Scientist: The target is a bacteriophage CI repressor N-terminal domain-containing protein from Aliidiomarina.

Target sequence: MANSKKFSLTLADVLQRAAQASGKSQDADLGRWLGVSKSSMNNWKVRGTIPYKSVVPALVEHRVSLDWFFAPDVAFRRPTIDYDKILAAGPSGIAEKLSDIPSIVEHLTHVLQERGALVNERNLNYLYAVYTAVHDASERERAIHGLATVLADDEGMA

Starting minibinder: NKLSKSTRITLKALKKKLEKKAKKKAKGNPELEEIAREYEKIVSDPDDPNYPEKLDKLFEKANKLGGGPSVEKFKKILKALIFIEDILKKN

Folding the sequences together gives this model.
């Protein structure tokens, strides 16, 4: 999703936010953090082009919010992606399914609601931390539901 | 090593919250209070190679406790605590 205003993102913005996210200040350290060579970084600077193919995977690997990085002032809906179903549907079905899939935040909100826990920033952050720490999808779902149940037990009865 | 610093901080805060919940649920129940004390003893020695097995055996001990809703709530909190400890120790 893009906001209605002119989307303005420069290479300088990208490098500044990468430095903020990584805590690195020198190009050599930042290159290592992004997983790119010094020559690639120099090419980008000369051309003024944003190397999305390098930046996006690095942000994902370092678990940096893409929403914050690319458009911090925009509220996004995030699809829940079922890669097995998407791969089975083939290329022609991918765009339609992604356009309507709820975000991870919406999924975690539903889990909190289903288990009777308060929907607030603190509880969402707790579930999100567990969600990102557990890579197996089946285990991850059991963990966030179990945690939501525990978070609910004292909210209405204590 | 794969956890971000932010995620680690959040999980530690969650652990602290759940520890408080567990102590509250155990108050006045000697069997639950003993399990809570055993949990604290096990997690105080993070270098113990039998750490995961000791936590598993502690949960098995808690599972053998019969009781009403308060005991069941304590068991759920303990299960969540052990799960979070495993995440923090492995990363």
């Amino acid at each position: 999703m893009a906001n209605s205003k002119k989307f303005s993102l420069t290479l300088a913005d990208v490098l500044q936010r990468a430095a903020q996210a990584s805590g690195k200040s020198q190009d050599a350290d930042l290159g290592r953090w992004l997983g790119v060579s010094k020559s690639s970084m120099n090419n980008w600077k000369v051309r003024g082009t944003i190397p999305y193919k390098s930046v996006v995977p690095a942000l994902v690997e370092h678990r940096v919010s893409l929403d914050w990085f690319f458009a911090p002032d925009v509220a996004f809906r995030r699809p829940t992606i079922d890669y097995d179903k998407i791969l089975a549907a083939g290329p022609s079905g991918i765009a339609e399914k992604l356009s309507d899939i709820p975000s991870i935040v919406e999924h975690l909100t539903h889990v909190l609601q289903e288990r009777g826990a308060l929907v607030n920033e603190r509880n969402l952050n707790y579930l999100y931390a567990v969600y990102t720490a557990v890579h197996d999808a089946s285990e991850r779902e059991r963990a966030i539901h179990g945690l939501a149940t525990v978070l609910a037990d004292d909210e209405g009865m204590a | 090593n794969k956890l971000s610093k932010s995620t680690r901080i959040t999980l530690k805060a969650l652990k602290k919250k759940l520890e408080k919940k567990a102590k509250k649920k155990a108050k006045g129940n000697p069997e639950l209070e003993e399990i809570a004390r055993e949990y604290e003893k096990i997690v105080s020695d993070p270098d113990d190679p039998n750490y995961p097995e000791k936590l598993d055996k502690l949960f098995e001990k808690a599972n053998k406790l019969g009781g009403g809703p308060s005991v069941e709530k304590f068991k759920k909190i303990l299960k969540a605590l052990i799960f979070i400890e495993d995440i923090l120790k492995k990363n």

All structures and binding outcomes here are computed, not measured.

What does p.Leu11Met do? The binder's Leu11, in helix 1, rests against target Ala129.

Colleague: It is expected to hurt. No reliable binding pose emerges, perhaps because the longer, more flexible methionine fits this spot less well than leucine.

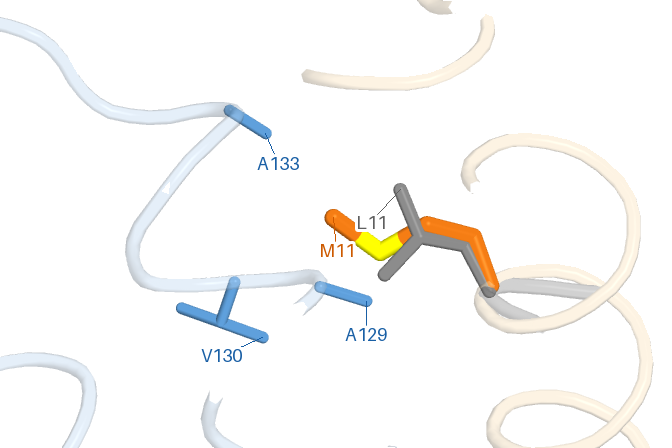
The p.Leu11Met mutant is overlaid on the earlier pose near Ala129, Val130 and Ala133, with the old side chain gray, the new one orange and target residues blue. Each close-up shows one of several predicted models, with close polar atoms joined by dashes; the discussion ignores those that don't recur across predictions.

Scientist: And p.Leu14Tyr? Leu14, a turn along, contacts target Tyr126 and Leu147.

Colleague: That mutant is expected to be a much weaker binder. Its placement becomes uncertain. The hydrophobic space between those residues may not accommodate a ring and its hydroxyl.

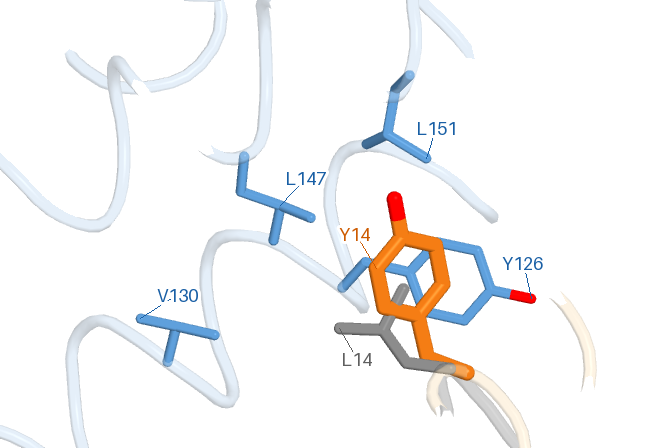
The p.Leu14Tyr mutant is overlaid on the earlier pose by target Tyr126, Val130, Leu147 and Leu151.

Scientist: In helix 4, Ile87 touches target Ala133. What about p.Ile87Leu?

Colleague: It is predicted to stabilize the complex, and becomes the current lead. Leu87 keeps Ala133 and also reaches target Val134. Leucine branches farther from the backbone, which probably spreads the same bulk better over this nonpolar patch.

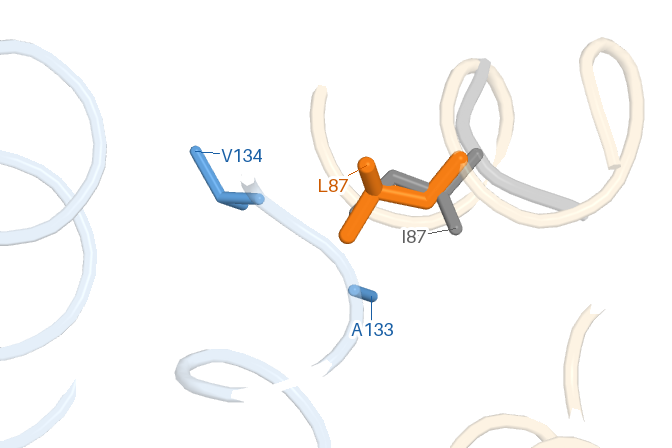
The p.Ile87Leu site is shown by target Ala133 and Val134, with the old binder overlaid on the new pose.

Scientist: How does p.Leu11Phe fare, in place of the leucine on target Ala129?

Colleague: Binding is predicted to be far weaker, with no dependable pose. Methionine and phenylalanine are both hydrophobic, so shape seems to matter here too.

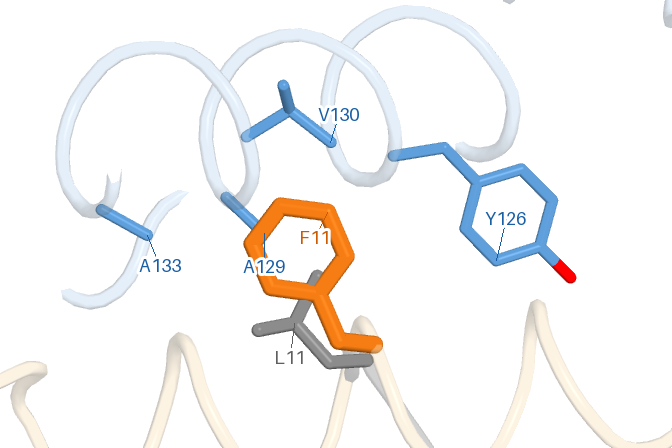
The p.Leu11Phe mutant is overlaid on the earlier pose by target Tyr126, Ala129, Val130 and Ala133.

Scientist: Take p.Leu3Val, p.Ser6Lys and p.Leu18Arg together. Leu3, in a loop, sits on target Ala133. In helix 1, Ser6 grazes target Asp82, and Leu18 brushes target Leu147 and Val150.

Colleague: They are predicted to destabilize the complex greatly. The binder has no clear placement. Arginine's charge beside nonpolar residues is a plausible cause, but the three effects can't be separated.

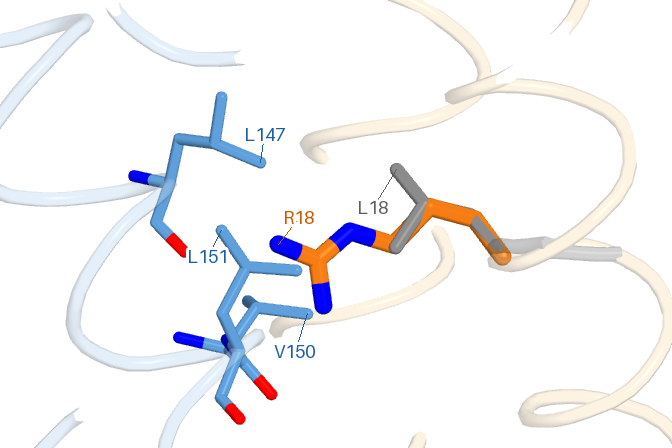
The p.Leu18Arg site is shown by target Leu147, Val150 and Leu151, with the mutant overlaid on the earlier pose.

Scientist: What about p.Leu3Gly with p.Ser6His, again changing the residues at target Ala133 and Asp82?

Colleague: Expect a much weaker binder. Neither new residue keeps a steady hold on the target. Losing leucine's cover over Ala133 may be costly, though histidine could contribute.

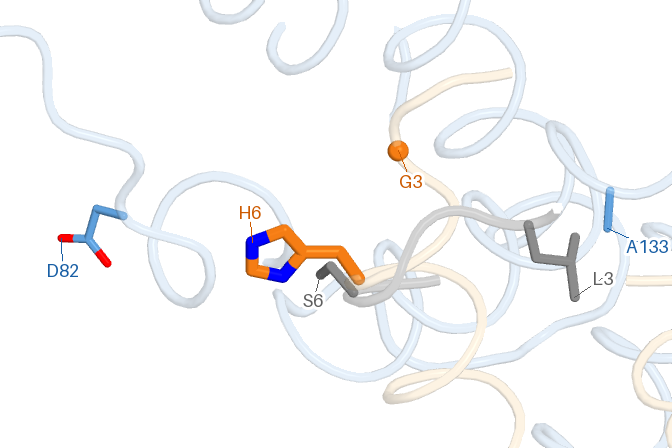
The p.Ser6His and p.Leu3Gly sites are shown with target Asp82 and Ala133.

Scientist: Consider p.Ser4Tyr with p.Ile77Thr. Ser4 is a loop residue without a stable target contact, while Ile77 in helix 4 lies against target Val150.

Colleague: The pair is expected to hurt badly, and yields no trustworthy pose. Threonine's hydroxyl may be unwelcome beside a valine, but the tyrosine can't be ruled out.

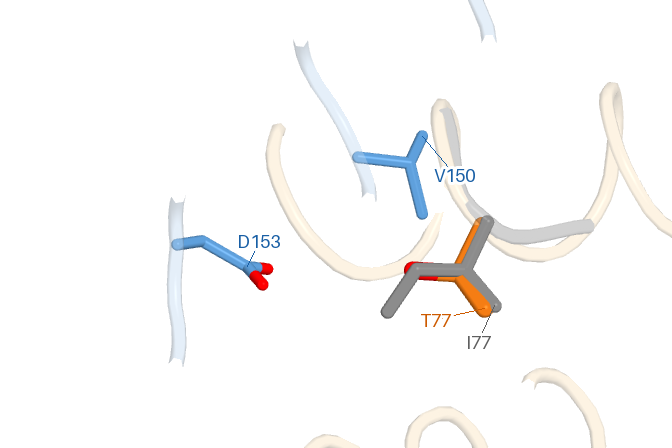
The p.Ile77Thr site is shown by target Val150 and Asp153, with the mutant overlaid on the earlier pose.

Scientist: What happens with p.Lys17Met, p.Lys76Pro and p.Ile77Val? Lys17 in helix 1 contacts target Tyr126 and Leu151. In helix 4, Lys76 skims target Thr149 and Val150, and Ile77 meets Val150.

Colleague: This mutant is predicted to bind more tightly, so all three join the current lead. Met17 retains only Tyr126, Pro76 and Val77 lightly touch Val150, and binder Lys25 gains a salt bridge to target Asp153. That bridge could help, as could an uncharged side chain against the tyrosine ring, but no single mutation can take the credit.

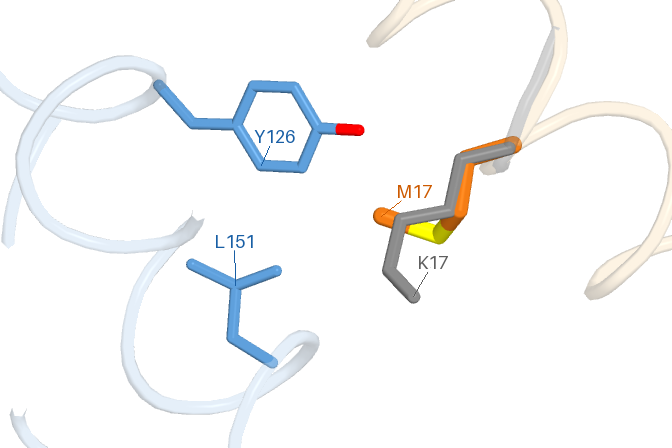
The p.Lys17Met site is shown with target Tyr126 and Leu151.

Scientist: And p.Asn1Val with p.Leu11Glu? Asn1, in the terminal loop, has no lasting target contact, and Leu11 lies on target Ala129.

Colleague: A large destabilization is predicted. The pose is unresolved. Burying a carboxylate against nonpolar residues is usually expensive, so I suspect Glu11, although it isn't tested alone.

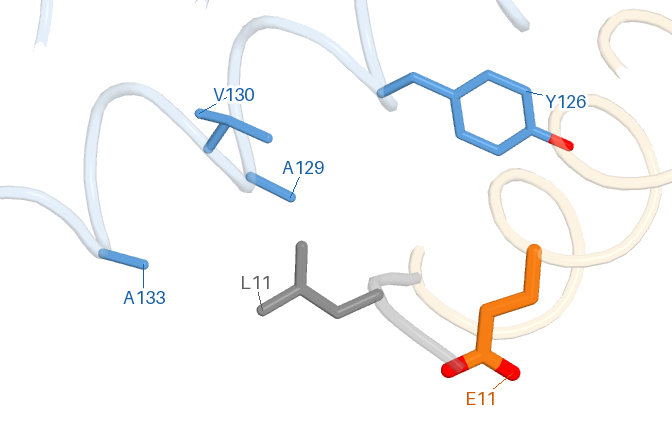
The p.Leu11Glu site is shown by target Tyr126, Ala129, Val130 and Ala133, with the mutant overlaid on the earlier pose.

Scientist: In helix 4, Pro76 just reaches target Val150, and Ile84 just reaches target Val130. What do p.Pro76Ser and p.Ile84Tyr do?

Colleague: Together they are expected to make a far weaker binder. Ser76 still grazes Val150 and Tyr84 presses on target Val130 and Leu147, but the binder shifts and its Met17 loses target Tyr126. The ring may gain its contacts by displacing others, though serine's part is unknown.

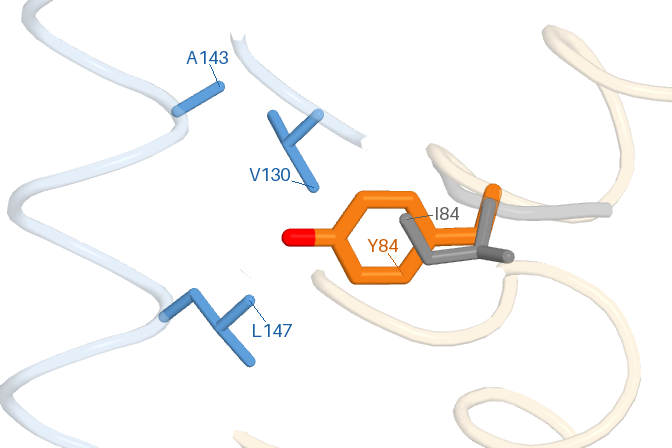
The p.Ile84Tyr site is shown with target Val130, Ala143 and Leu147.

Scientist: Ala80, also in helix 4, makes slight contact with target Val150. What about p.Ala80Gly?

Colleague: Predicted binding is about the same, and the current lead stays. Gly80 has no steady target contact, suggesting that the methyl group contributes little.

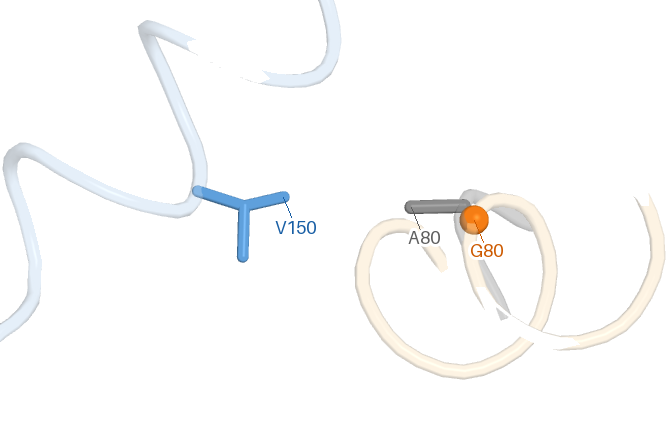
The p.Ala80Gly site is shown with target Val150.

Scientist: How about p.Lys24His in helix 1 with p.Asp86Lys in helix 4? Neither old residue consistently touches the target.

Colleague: They are expected to help, and both enter the current lead. His24 settles against target Gly156, binder Leu11 adds target Val130, and Lys86 has no steady contact. The extra packing may explain it, or Lys86 may suit this acidic target from a distance. Neither mutation is isolated.

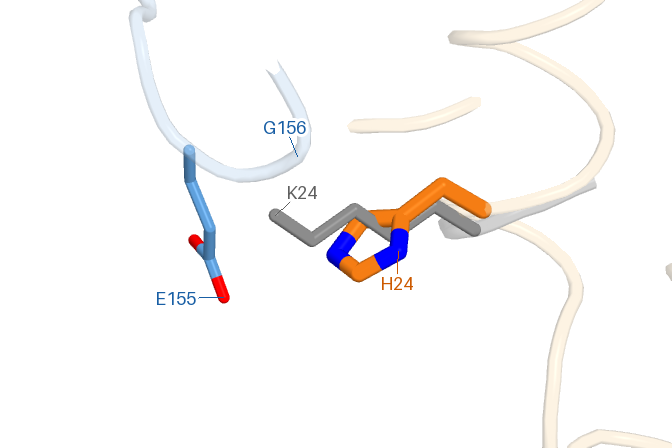
The p.Lys24His site is shown with target Glu155 and Gly156.

Scientist: Phe83 in helix 4 nestles against target Val134, Glu139 and Ala143. What does p.Phe83Gln do?

Colleague: It is predicted to destabilize the complex severely. Gln83 only brushes Ala143, the pose moves, and binder Leu11 loses target Val130. The broad ring probably anchors this end in a way that a slimmer, polar side chain can't.

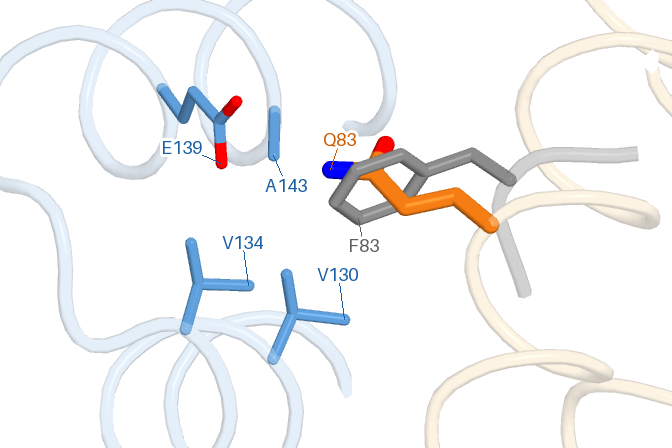
The p.Phe83Gln site is shown with target Val130, Val134, Glu139 and Ala143.

Scientist: And p.Leu14Met with p.Met17Ile? Both old residues lie on target Tyr126, and Leu14 also meets target Leu147.

Colleague: The mutant is predicted to bind much more weakly. Both new residues keep those partners, though binder Leu11 loses target Val130. The contacts don't readily explain so large a drop.

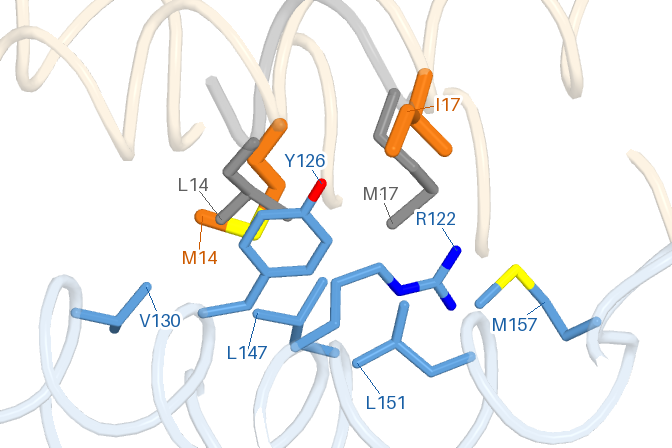
The p.Leu14Met and p.Met17Ile sites are shown with target Arg122, Tyr126, Val130, Leu147, Leu151 and Met157.

Scientist: What about p.Asn1Leu, p.Lys21Tyr and p.Phe83Ile? Asn1 has no steady partner. Lys21 in helix 1 rests on target Val150 and hydrogen-bonds to the backbone of target Asp153 and Glu155. Phe83 covers target Val134, Glu139 and Ala143.

Colleague: That combination is expected to hurt greatly. No convincing pose remains. Tyrosine lacks lysine's amino group for those bonds, and isoleucine is smaller than phenylalanine, so either could be responsible.

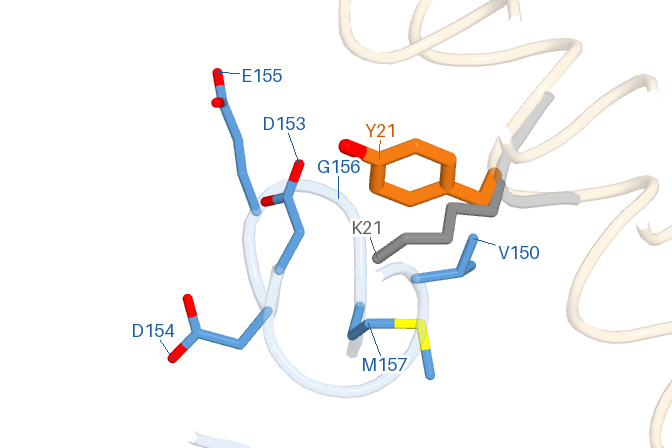
The p.Lys21Tyr site is shown by target Val150 and Asp153 through Met157, with the mutant overlaid on the earlier pose.

Scientist: What comes of p.Ala80Ser, at the alanine grazing target Val150?

Colleague: Essentially no change is predicted, so the current lead keeps alanine. Ser80 lightly touches target Gly146, Leu147 and Val150. As with glycine, a small side chain seems to be tolerated.

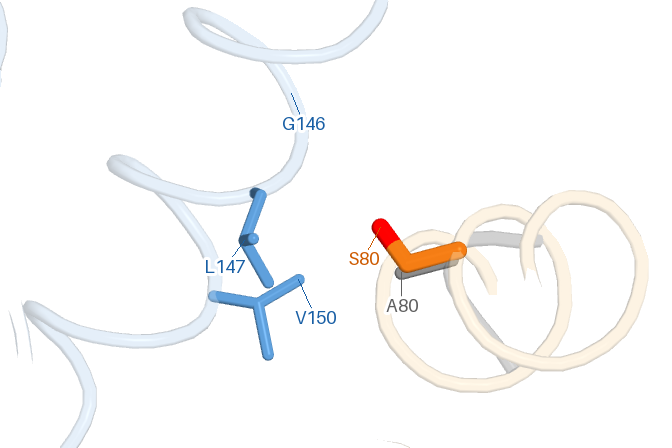
The p.Ala80Ser site is shown with target Gly146, Leu147 and Val150.

Scientist: And p.Leu18Gly, where the leucine only brushes target Leu147 and Val150?

Colleague: A far weaker binder is expected, with no well-defined pose. Such light contacts hardly account for that. Leucine may support the binder's own fold, and glycine tends to loosen helices.

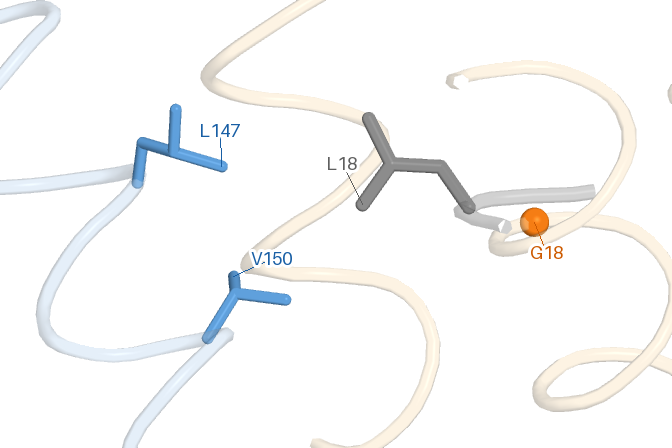
The p.Leu18Gly mutant is overlaid on the earlier pose by target Leu147 and Val150.

Scientist: Which design is best overall?

Colleague: The one carrying p.Lys17Met, p.Lys24His, p.Lys76Pro, p.Ile77Val, p.Asp86Lys and p.Ile87Leu. It is predicted to bind far more tightly than the start, with a confidently modelled interface.

Its sequence is: NKLSKSTRITLKALKKMLEKKAKHKAKGNPELEEIAREYEKIVSDPDDPNYPEKLDKLFEKANKLGGGPSVEKFKPVLKALIFIEKLLKKN

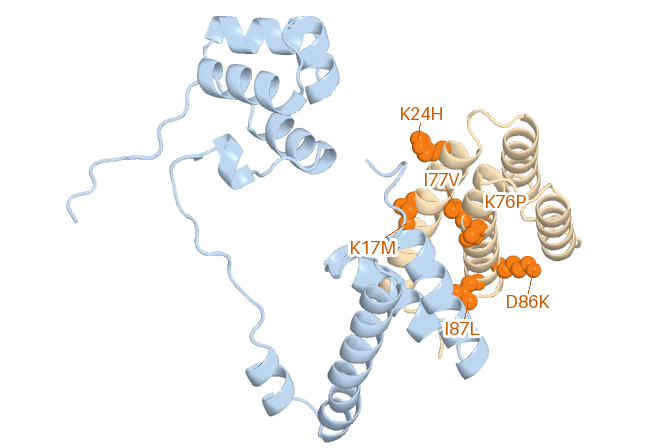
The final complex is shown with the target pale blue, the binder pale orange and side chains that differ from the start as orange spheres.

Scientist: So what does this target want from a binder?

Colleague: The predictions favor closely fitted nonpolar side chains against its helices. From binder helix 1, that means Leu11 on target Ala129 and Val130, Leu14 on Tyr126 and Leu147, and Met17 on Tyr126, with Leu18 retained. From helix 4, it means Phe83 on target Val134, Glu139 and Ala143, Leu87 on Ala133 and Val134, and Val77 on Val150. Binder Leu3 also covers Ala133, while Thr7 and Thr10 lie around Ala129.

At the target's acidic loop, the favored design has binder Lys21 bonding to the backbone, Lys25 pairing with Asp153 and Glu155, and His24 against Gly156. Binder position 80 accepts glycine, alanine or serine.

The predictions argue against aromatic rings at binder positions 11 and 14, methionine at 11, glycine at 18 and glutamine at 83. Less certainly, since those mutations come in groups, they discourage charges or hydroxyls on the nonpolar face and extra bulk at 84.